Improving a nanobody against a Spiroplasma DUF1904 protein

A lone histidine, the only one in this DUF1904 family protein from Spiroplasma, sits on a helical surface among leucines, lysines and glutamates. Together with a neighboring loop, this mix of greasy and charged side chains forms the site for a designed nanobody (VHH).

Target sequence: MPIFSFRGVPEEKVREYYNKVDEIGKLINANVKKIVFWFEPYKLIGDSRQENAILVKVDWIGRPLKQELLAKHIQENFSNYSDNIYVQFNEVNNFLYLNGVCVG

Starting nanobody: QLQLVESGGGLVQAGGSMRLSCAASGSIIDYGMGWHRQAPGKQRELVAAIYKSISASDDSVKGRFTISRDNTKNTVYLQMNSLKVEDTAVYYCARSKGSYEDYDYWGQGTQVTVSS

Predicted structure:
Amino acid sequence: MPIFSFRGVPEEKVREYYNKVDEIGKLINANVKKIVFWFEPYKLIGDSRQENAILVKVDWIGRPLKQELLAKHIQENFSNYSDNIYVQFNEVNNFLYLNGVCVG
Amino acid sequence: QLQLVESGGGLVQAGGSMRLSCAASGSIIDYGMGWHRQAPGKQRELVAAIYKSISASDDSVKGRFTISRDNTKNTVYLQMNSLKVEDTAVYYCARSKGSYEDYDYWGQGTQVTVSS
């Protein structure tokens, strides 16, 4: 189950990107009902080189080819909003539980 | 019912090039498409995928294999360069449906054999 966390971008832009969830599903061959977005209203603390940076973190089972596709898609979607778009993939195991049941 | 037909496989010497084609019986314009391969005794693996203008290849073939598509011909291609003996496999074209975790249509496959 891919879990997306968005920092450095307005909530409205995250909602607009979620409207493309079917497109993301086709891109990475994933069940769209398993795609989760979290908006994280964090402020960047750093020097001017990272000002306006966007960080998208994706927690999922590692799929290197699919990760490259997704990183390119995220870059394309936010390129007119920021010049500094970081996409970090965090490989997780499949022990995700929903209401006490392993759902993978 | 969508049909996918692969062609262009055969015997090639190591270091050579080959281009595979996957003809679809219907439109693929709004679908993710992938090339998979299965070597003898191995699991089937995704080697390249494309959705619209966004594409990628697996690290094992990066820089050697390029996926492309021609939407007017409903055809997906796999250009394979600098072929190695380890690239010997049956190559399958497949379509992603997006709302599902896997591909919903598969071709019958085309054999690629790379000789040293």

Residues are numbered sequentially along each chain, without an antibody numbering scheme. All structures and binding outcomes here are computational estimates, and none has been measured.

At the start, the binder's CDR2 supplies most of the interface. Its I54 nestles against target L27, L69, K72, E76 and the histidine, H73. Binder Y51 lies on target E23, K26 and L27, and binder A56 on target L65, E68 and L69. Binder K52 forms a salt bridge with target E23, while binder S55 makes a backbone hydrogen bond to target K72. From the framework, L46 rests on target L65 and K66, and K62 pairs with target E68. In CDR3, S96 hydrogen-bonds to target N29.

Each mutant is made from the best nanobody so far, called the template, and is compared with it. A harmful mutant is discarded and leaves the template unchanged.

1. I54L+S55W+G98S is predicted to be harmful. Leucine keeps the size of I54 but moves its branch point, which may alter the fit between target L27 and H73. Tryptophan adds bulk beside the hydrogen bond to target K72, and serine replaces a CDR3 glycine that only grazes the target. The mutant has no reliable modelled pose, so the cause stays open.

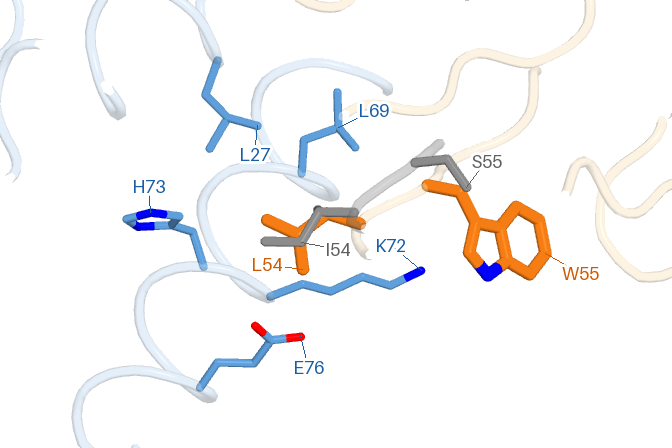
I54L and S55W beside target L27, L69, K72, H73 and E76, with old side chains in gray, new ones in orange and target residues in blue. In every panel, a dashed line is a polar contact in that particular model; some don't hold up in repeat predictions, and the text doesn't count them.

2. Y51F+S99G is also predicted to be harmful. F51 lacks the tyrosine hydroxyl but still covers target E23, K26 and L27, and G99 stays at the fringe of the target loop. Elsewhere, binder E101 gains a backbone-to-backbone hydrogen bond with target N29, while binder I54 loses its packing on target L27. The lost hydrophobic contact may outweigh the new bond.

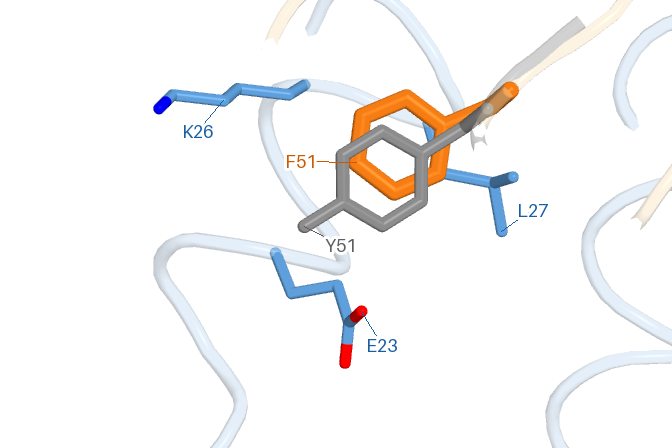
Y51F with target E23, K26 and L27.

3. For Y51K+S99V+E101W, the predicted effect is very harmful. Lysine removes the ring lying on target L27 and brings a positive charge near target K26, a plausible double cost. The CDR3 mutations put hydrophobic groups where the template only skims a largely polar target loop. No dependable pose is available to test either idea.

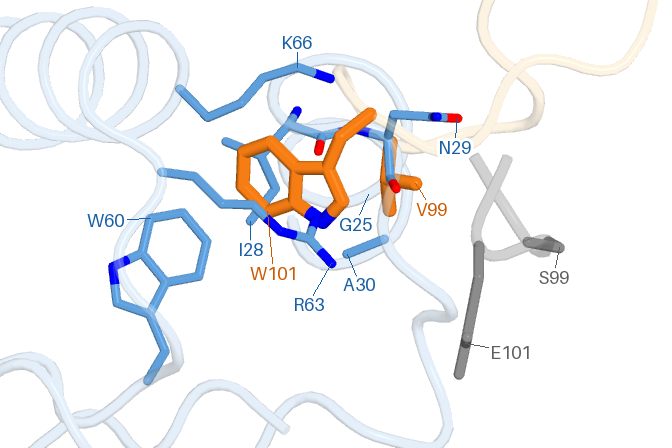
E101W and S99V overlaid on the template's pose, near target N29, A30, W60, R63 and K66.

4. I54L+S55R+K97R is predicted to be strongly harmful. The well-packed I54 is again reshaped, and arginine at binder position 55 could be repelled by target K72. K97R preserves the charge of a residue with little contact. The mutant cannot be placed with confidence, so these readings rest on the template alone.

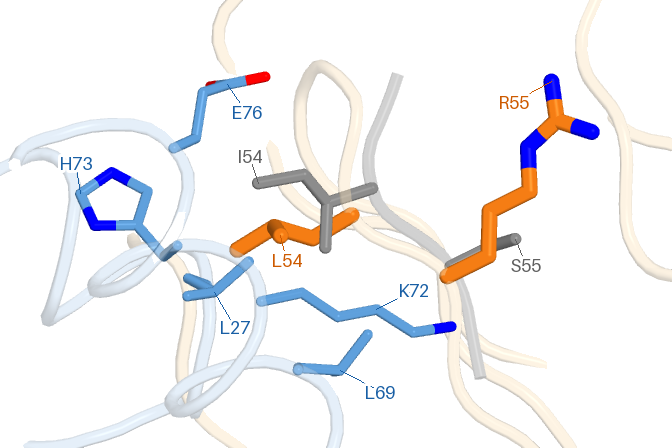
I54L and S55R superimposed on the template's pose, with target L27, L69, K72, H73 and E76.

5. The combination A49G+A56F+Y100M is predicted to be very harmful. Binder A49 and Y100 make only glancing contacts, but the methyl group of A56 already meets target L65, E68 and L69. A phenyl ring may not fit so close to that helix, which could explain why no convincing complex emerges.

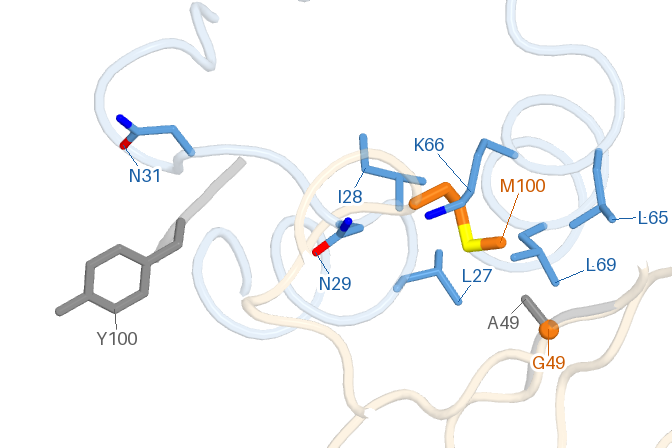
Y100M and A49G set on the template's pose, near target L27, N29, N31, L65 and L69.

6. S57D+S99T is predicted to be highly harmful. Binder S57 lies at the edge of target L65 and E68, where aspartate could meet a like charge, while threonine adds just a methyl group near target A30 and N31. The new pose is uncertain, and such faint contacts do not account for so large a loss.

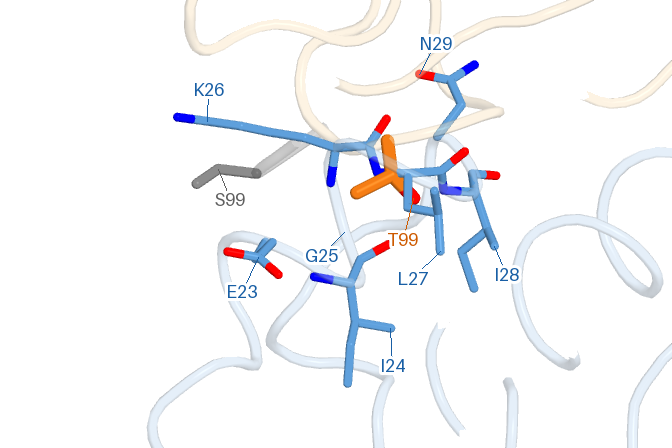
S99T on the template's pose, alongside target residues E23 through N29.

7. With S57L+D58F, the prediction is again very harmful. Two polar CDR2 residues that brush target L65 become hydrophobic. A nearby leucine might seem a good partner for them, yet the model finds no trustworthy arrangement. The original residues may help to maintain the shape of CDR2.

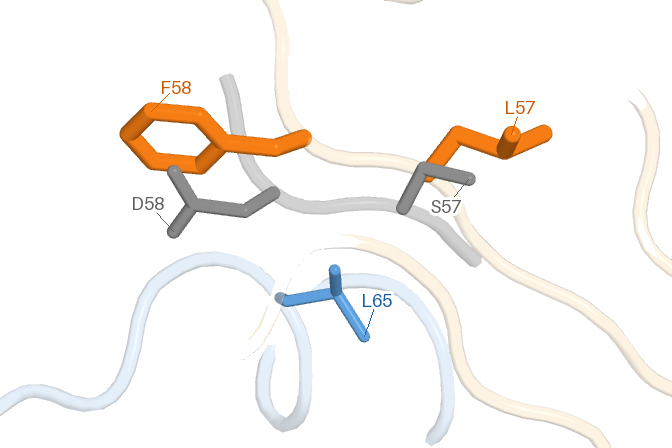
S57L and D58F next to target L65.

8. Y51D+E101A is predicted to be strongly harmful. Aspartate cannot cover target K26 and L27 as the tyrosine ring does, and it may be repelled by target E23. Alanine removes a CDR3 charge from a residue that scarcely reaches target N29. Loss of the ring is the likelier cause, though the mutant's pose is unresolved.

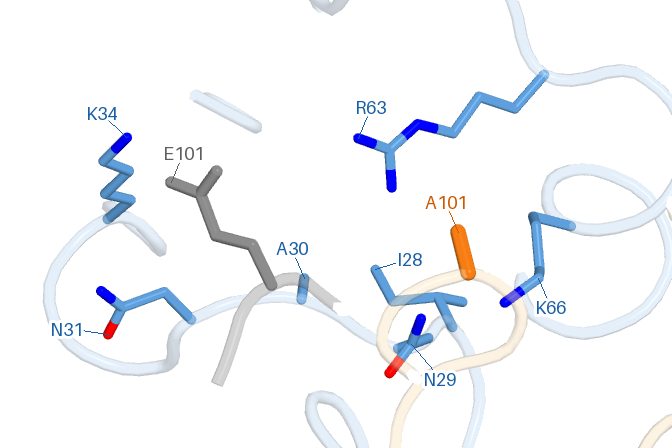
E101A overlaid on the template's pose, with target N29, N31, K34, R63 and K66.

9. S55Y+S57I+E101Y is predicted to be very harmful. Two small CDR2 serines grow larger, one at the backbone bond to target K72 and one near target L65 and E68, while a ring replaces the acid near target N29. Crowding is possible, but without a reliable complex it cannot be traced to any one position.

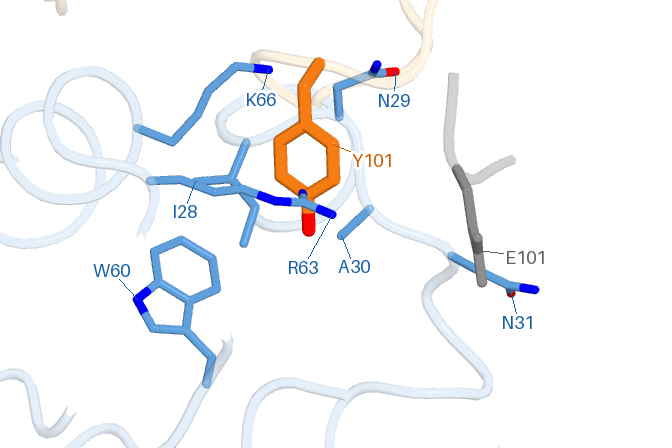
E101Y placed on the template's pose, near target N29, N31, W60, R63 and K66.

10. Combining I54M+S57D+D102Y is predicted to be highly harmful. Flexible methionine may fill the space between target L27, L69 and H73 less snugly than branched isoleucine. Aspartate again lands near target E68, and binder D102 has little contact to lose. The binding geometry becomes uncertain.

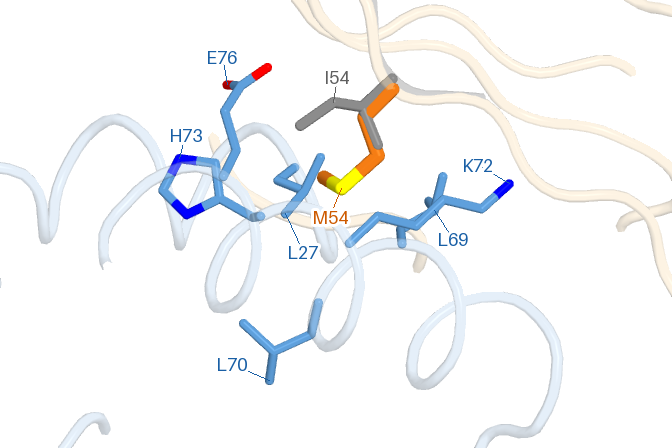
I54M on the template's pose, among target L27, L69, L70, K72, H73 and E76.

11. I54N+G98D+Y100S is predicted to be very harmful. Asparagine brings a polar amide to target L27 and L69, whose side chains offer it no hydrogen bonds. CDR3 also gives up a flexible glycine and an aromatic ring, both in light contact with the target loop. Any of these could contribute to the lack of a well-defined pose.

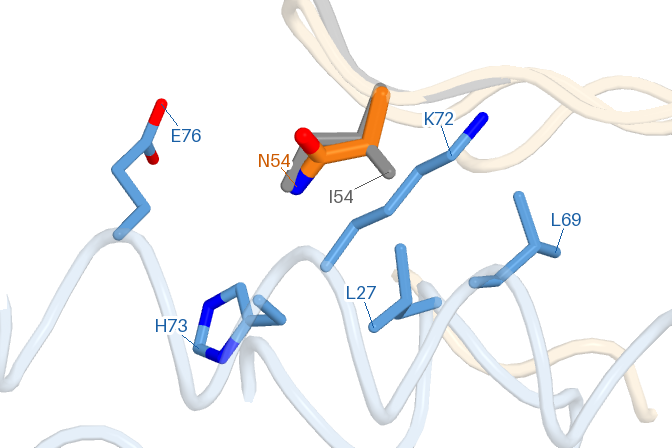
I54N superimposed on the template's pose, with target L27, L69, K72, H73 and E76.

12. The pair S57G+Y100W is predicted to be strongly harmful. Binder S57 only grazes target L65 and E68, as binder Y100 does the target loop, and the mutant has no credible pose. The contacts do not explain this result, although glycine could loosen CDR2.

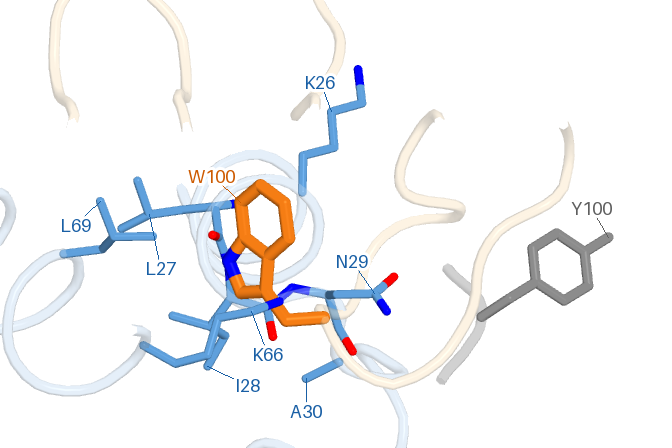
Y100W laid over the template's pose, near target K26, L27, N29, K66 and L69.

13. A49I+K52H+A56L is predicted to be very harmful. Histidine is mostly uncharged at neutral pH, so it probably forfeits the salt bridge from binder K52 to target E23. Both alanines face target L65 and L69, where larger side chains may hold the nanobody away from the helix. No dependable complex is obtained.

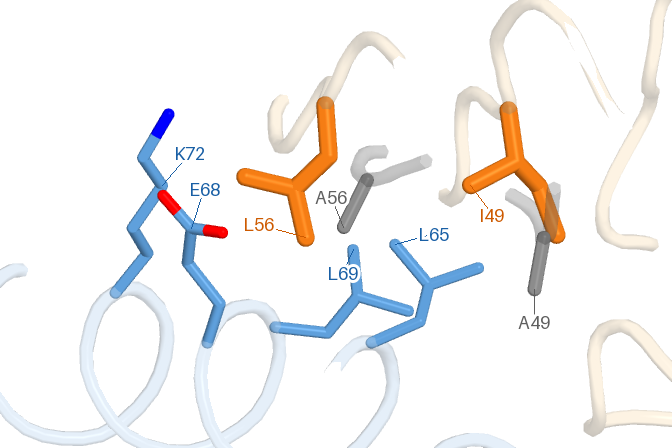
A56L and A49I with target L65, E68, L69 and K72.

14. I29S+G32L+S55W is predicted to be helpful. In CDR1, S29 makes no steady target contact, just like the isoleucine before it. L32 extends the glycine's faint contact with target K26 to target L27, N29, K66 and L69. Between them, the unchanged binder D30 now packs against target K26 and forms a salt bridge with it, suggesting that CDR1 sits more favorably. Binder W55 keeps the hydrogen bond to target K72, which uses the backbone and needs no serine side chain. The credit cannot be divided, and all three mutations enter the template.

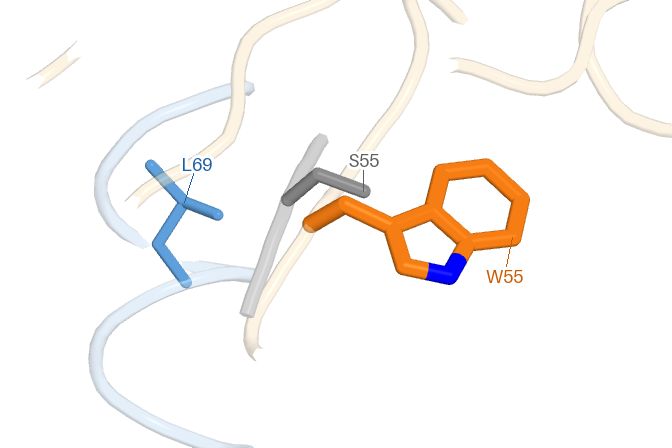
S55W beside target L69.

15. For S96G+G98S, the predicted effect is helpful. Glycine gives up the hydrogen bond from binder S96 to target N29, but the neighboring binder K97 gains a backbone hydrogen bond to that asparagine. Binder S98 now rests against target K26, whereas the glycine only skimmed target N29 and A30. Moving the glycine may let CDR3 bend more suitably. This mutant becomes the template, which now holds two of the three mutations from mutant 1, a reminder that a harmful set can contain usable parts.

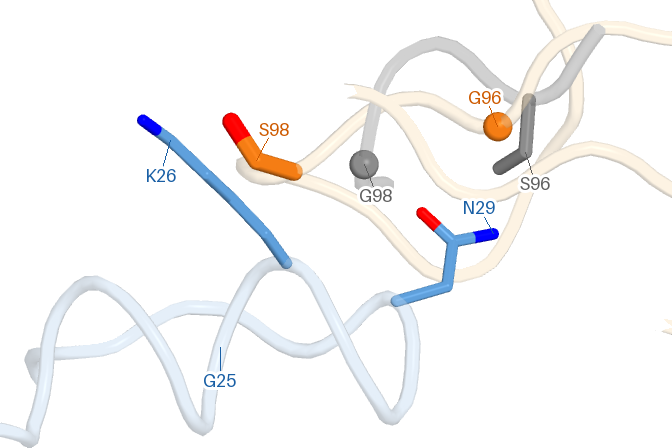
G98S and S96G with target G25, K26 and N29.

16. A49M+Y51G+Y100R is predicted to be highly harmful. Glycine removes the entire side chain that covers target E23, K26 and L27. Methionine adds bulk near target L65 and L69, and arginine adds a charge near target N29. The missing ring is the most direct explanation, but the pose is too uncertain to confirm it.

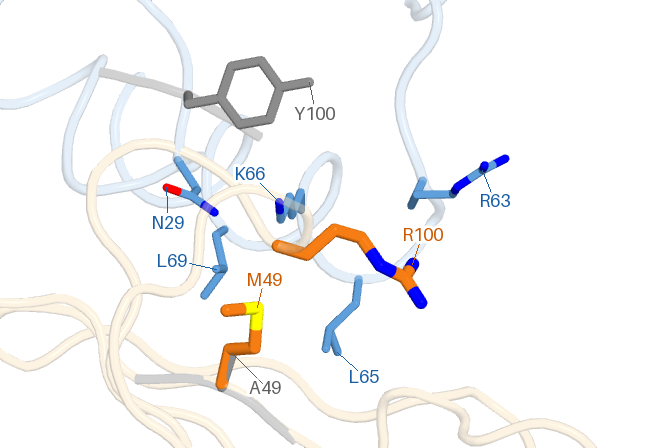
Y100R and A49M overlaid on the template's pose, near target N29, R63, L65, K66 and L69.

17. S99G+Y103F+D104A is predicted to be helpful. The mutated residues do little directly: G99 still grazes target N31, F103 brushes target N29 as well as K66, and A104 makes no steady contact. However, the unchanged binder E101 now lies against target N31 and K34 and forms a salt bridge with the lysine, while binder K97 and D102 lose their backbone hydrogen bonds to target N29. CDR3 appears to rearrange, trading those bonds for packing and a charge pair. All three mutations are carried into the template.

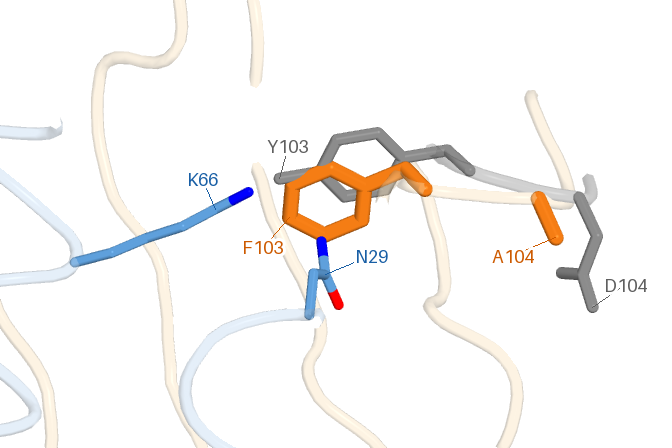
Y103F and D104A with target N29 and K66.

18. I54V+A56K+D102H is predicted to be very harmful. Valine trims a carbon from the side chain wedged among target L27, L69 and H73. Lysine could in principle pair with target E68, but may be too long for the space that alanine occupies. Histidine replaces an acid with only slight contact at target N29. With no reliable pose, the effects cannot be separated.

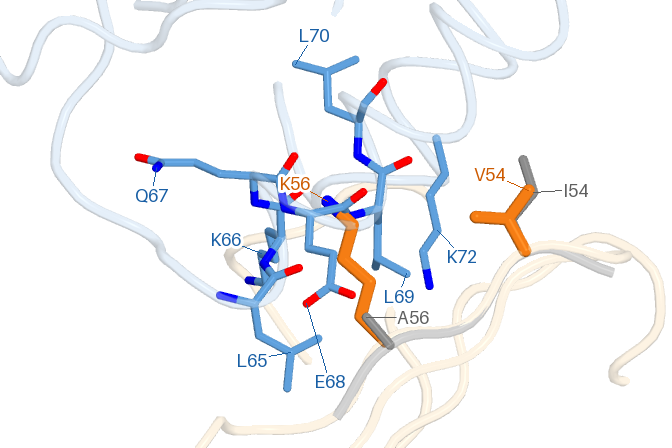
I54V and A56K set on the template's pose, with target L65, E68, L69 and K72.

The best design overall is mutant 17, which carries I29S+G32L+S55W+S96G+G98S+S99G+Y103F+D104A. It is predicted to bind far better than the starting nanobody, and its interface is modelled with confidence.

Final sequence: QLQLVESGGGLVQAGGSMRLSCAASGSISDYLMGWHRQAPGKQRELVAAIYKSIWASDDSVKGRFTISRDNTKNTVYLQMNSLKVEDTAVYYCARGKSGYEDFAYWGQGTQVTVSS

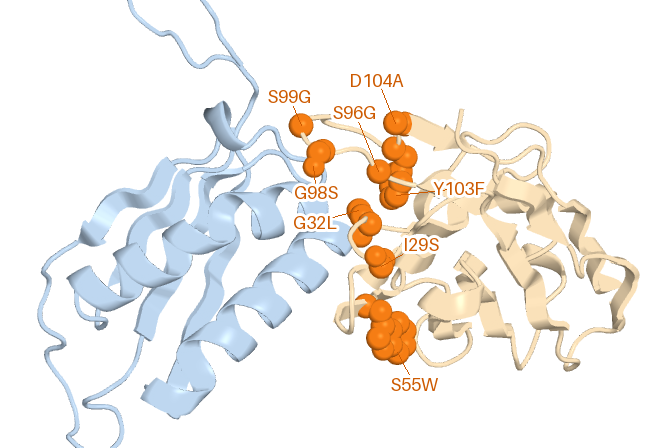
The whole final complex, with the target in pale blue, the binder in pale orange and the side chains that differ from the start as orange spheres.

Against this target, the predictions favor keeping the CDR2 core: isoleucine at binder position 54 among target L27, L69 and H73, tyrosine at 51 across target E23, K26 and L27, and a small alanine at 56 against target L65, E68 and L69. Binder L32 and L46 extend the hydrophobic contact at target L27 and L65, respectively. Binder position 55 bonds to target K72 through the backbone, with either serine or tryptophan.

Around that core, the predictions favor complementary charges, with binder D30, K52, K62 and E101 pairing with target K26, E23, E68 and K34 in that order. Two of these pairs appear when nearby binder residues change, so the gains seem to come from how CDR1 and CDR3 present side chains they already have.

The predictions disfavor replacing binder Y51 or I54, enlarging A56, removing the paired charges at 52 and 101, or altering the lightly contacting A49, S57 and Y100. Every mutant with such a change is predicted to be harmful, though each carries several mutations, so the blame on any single position remains an inference.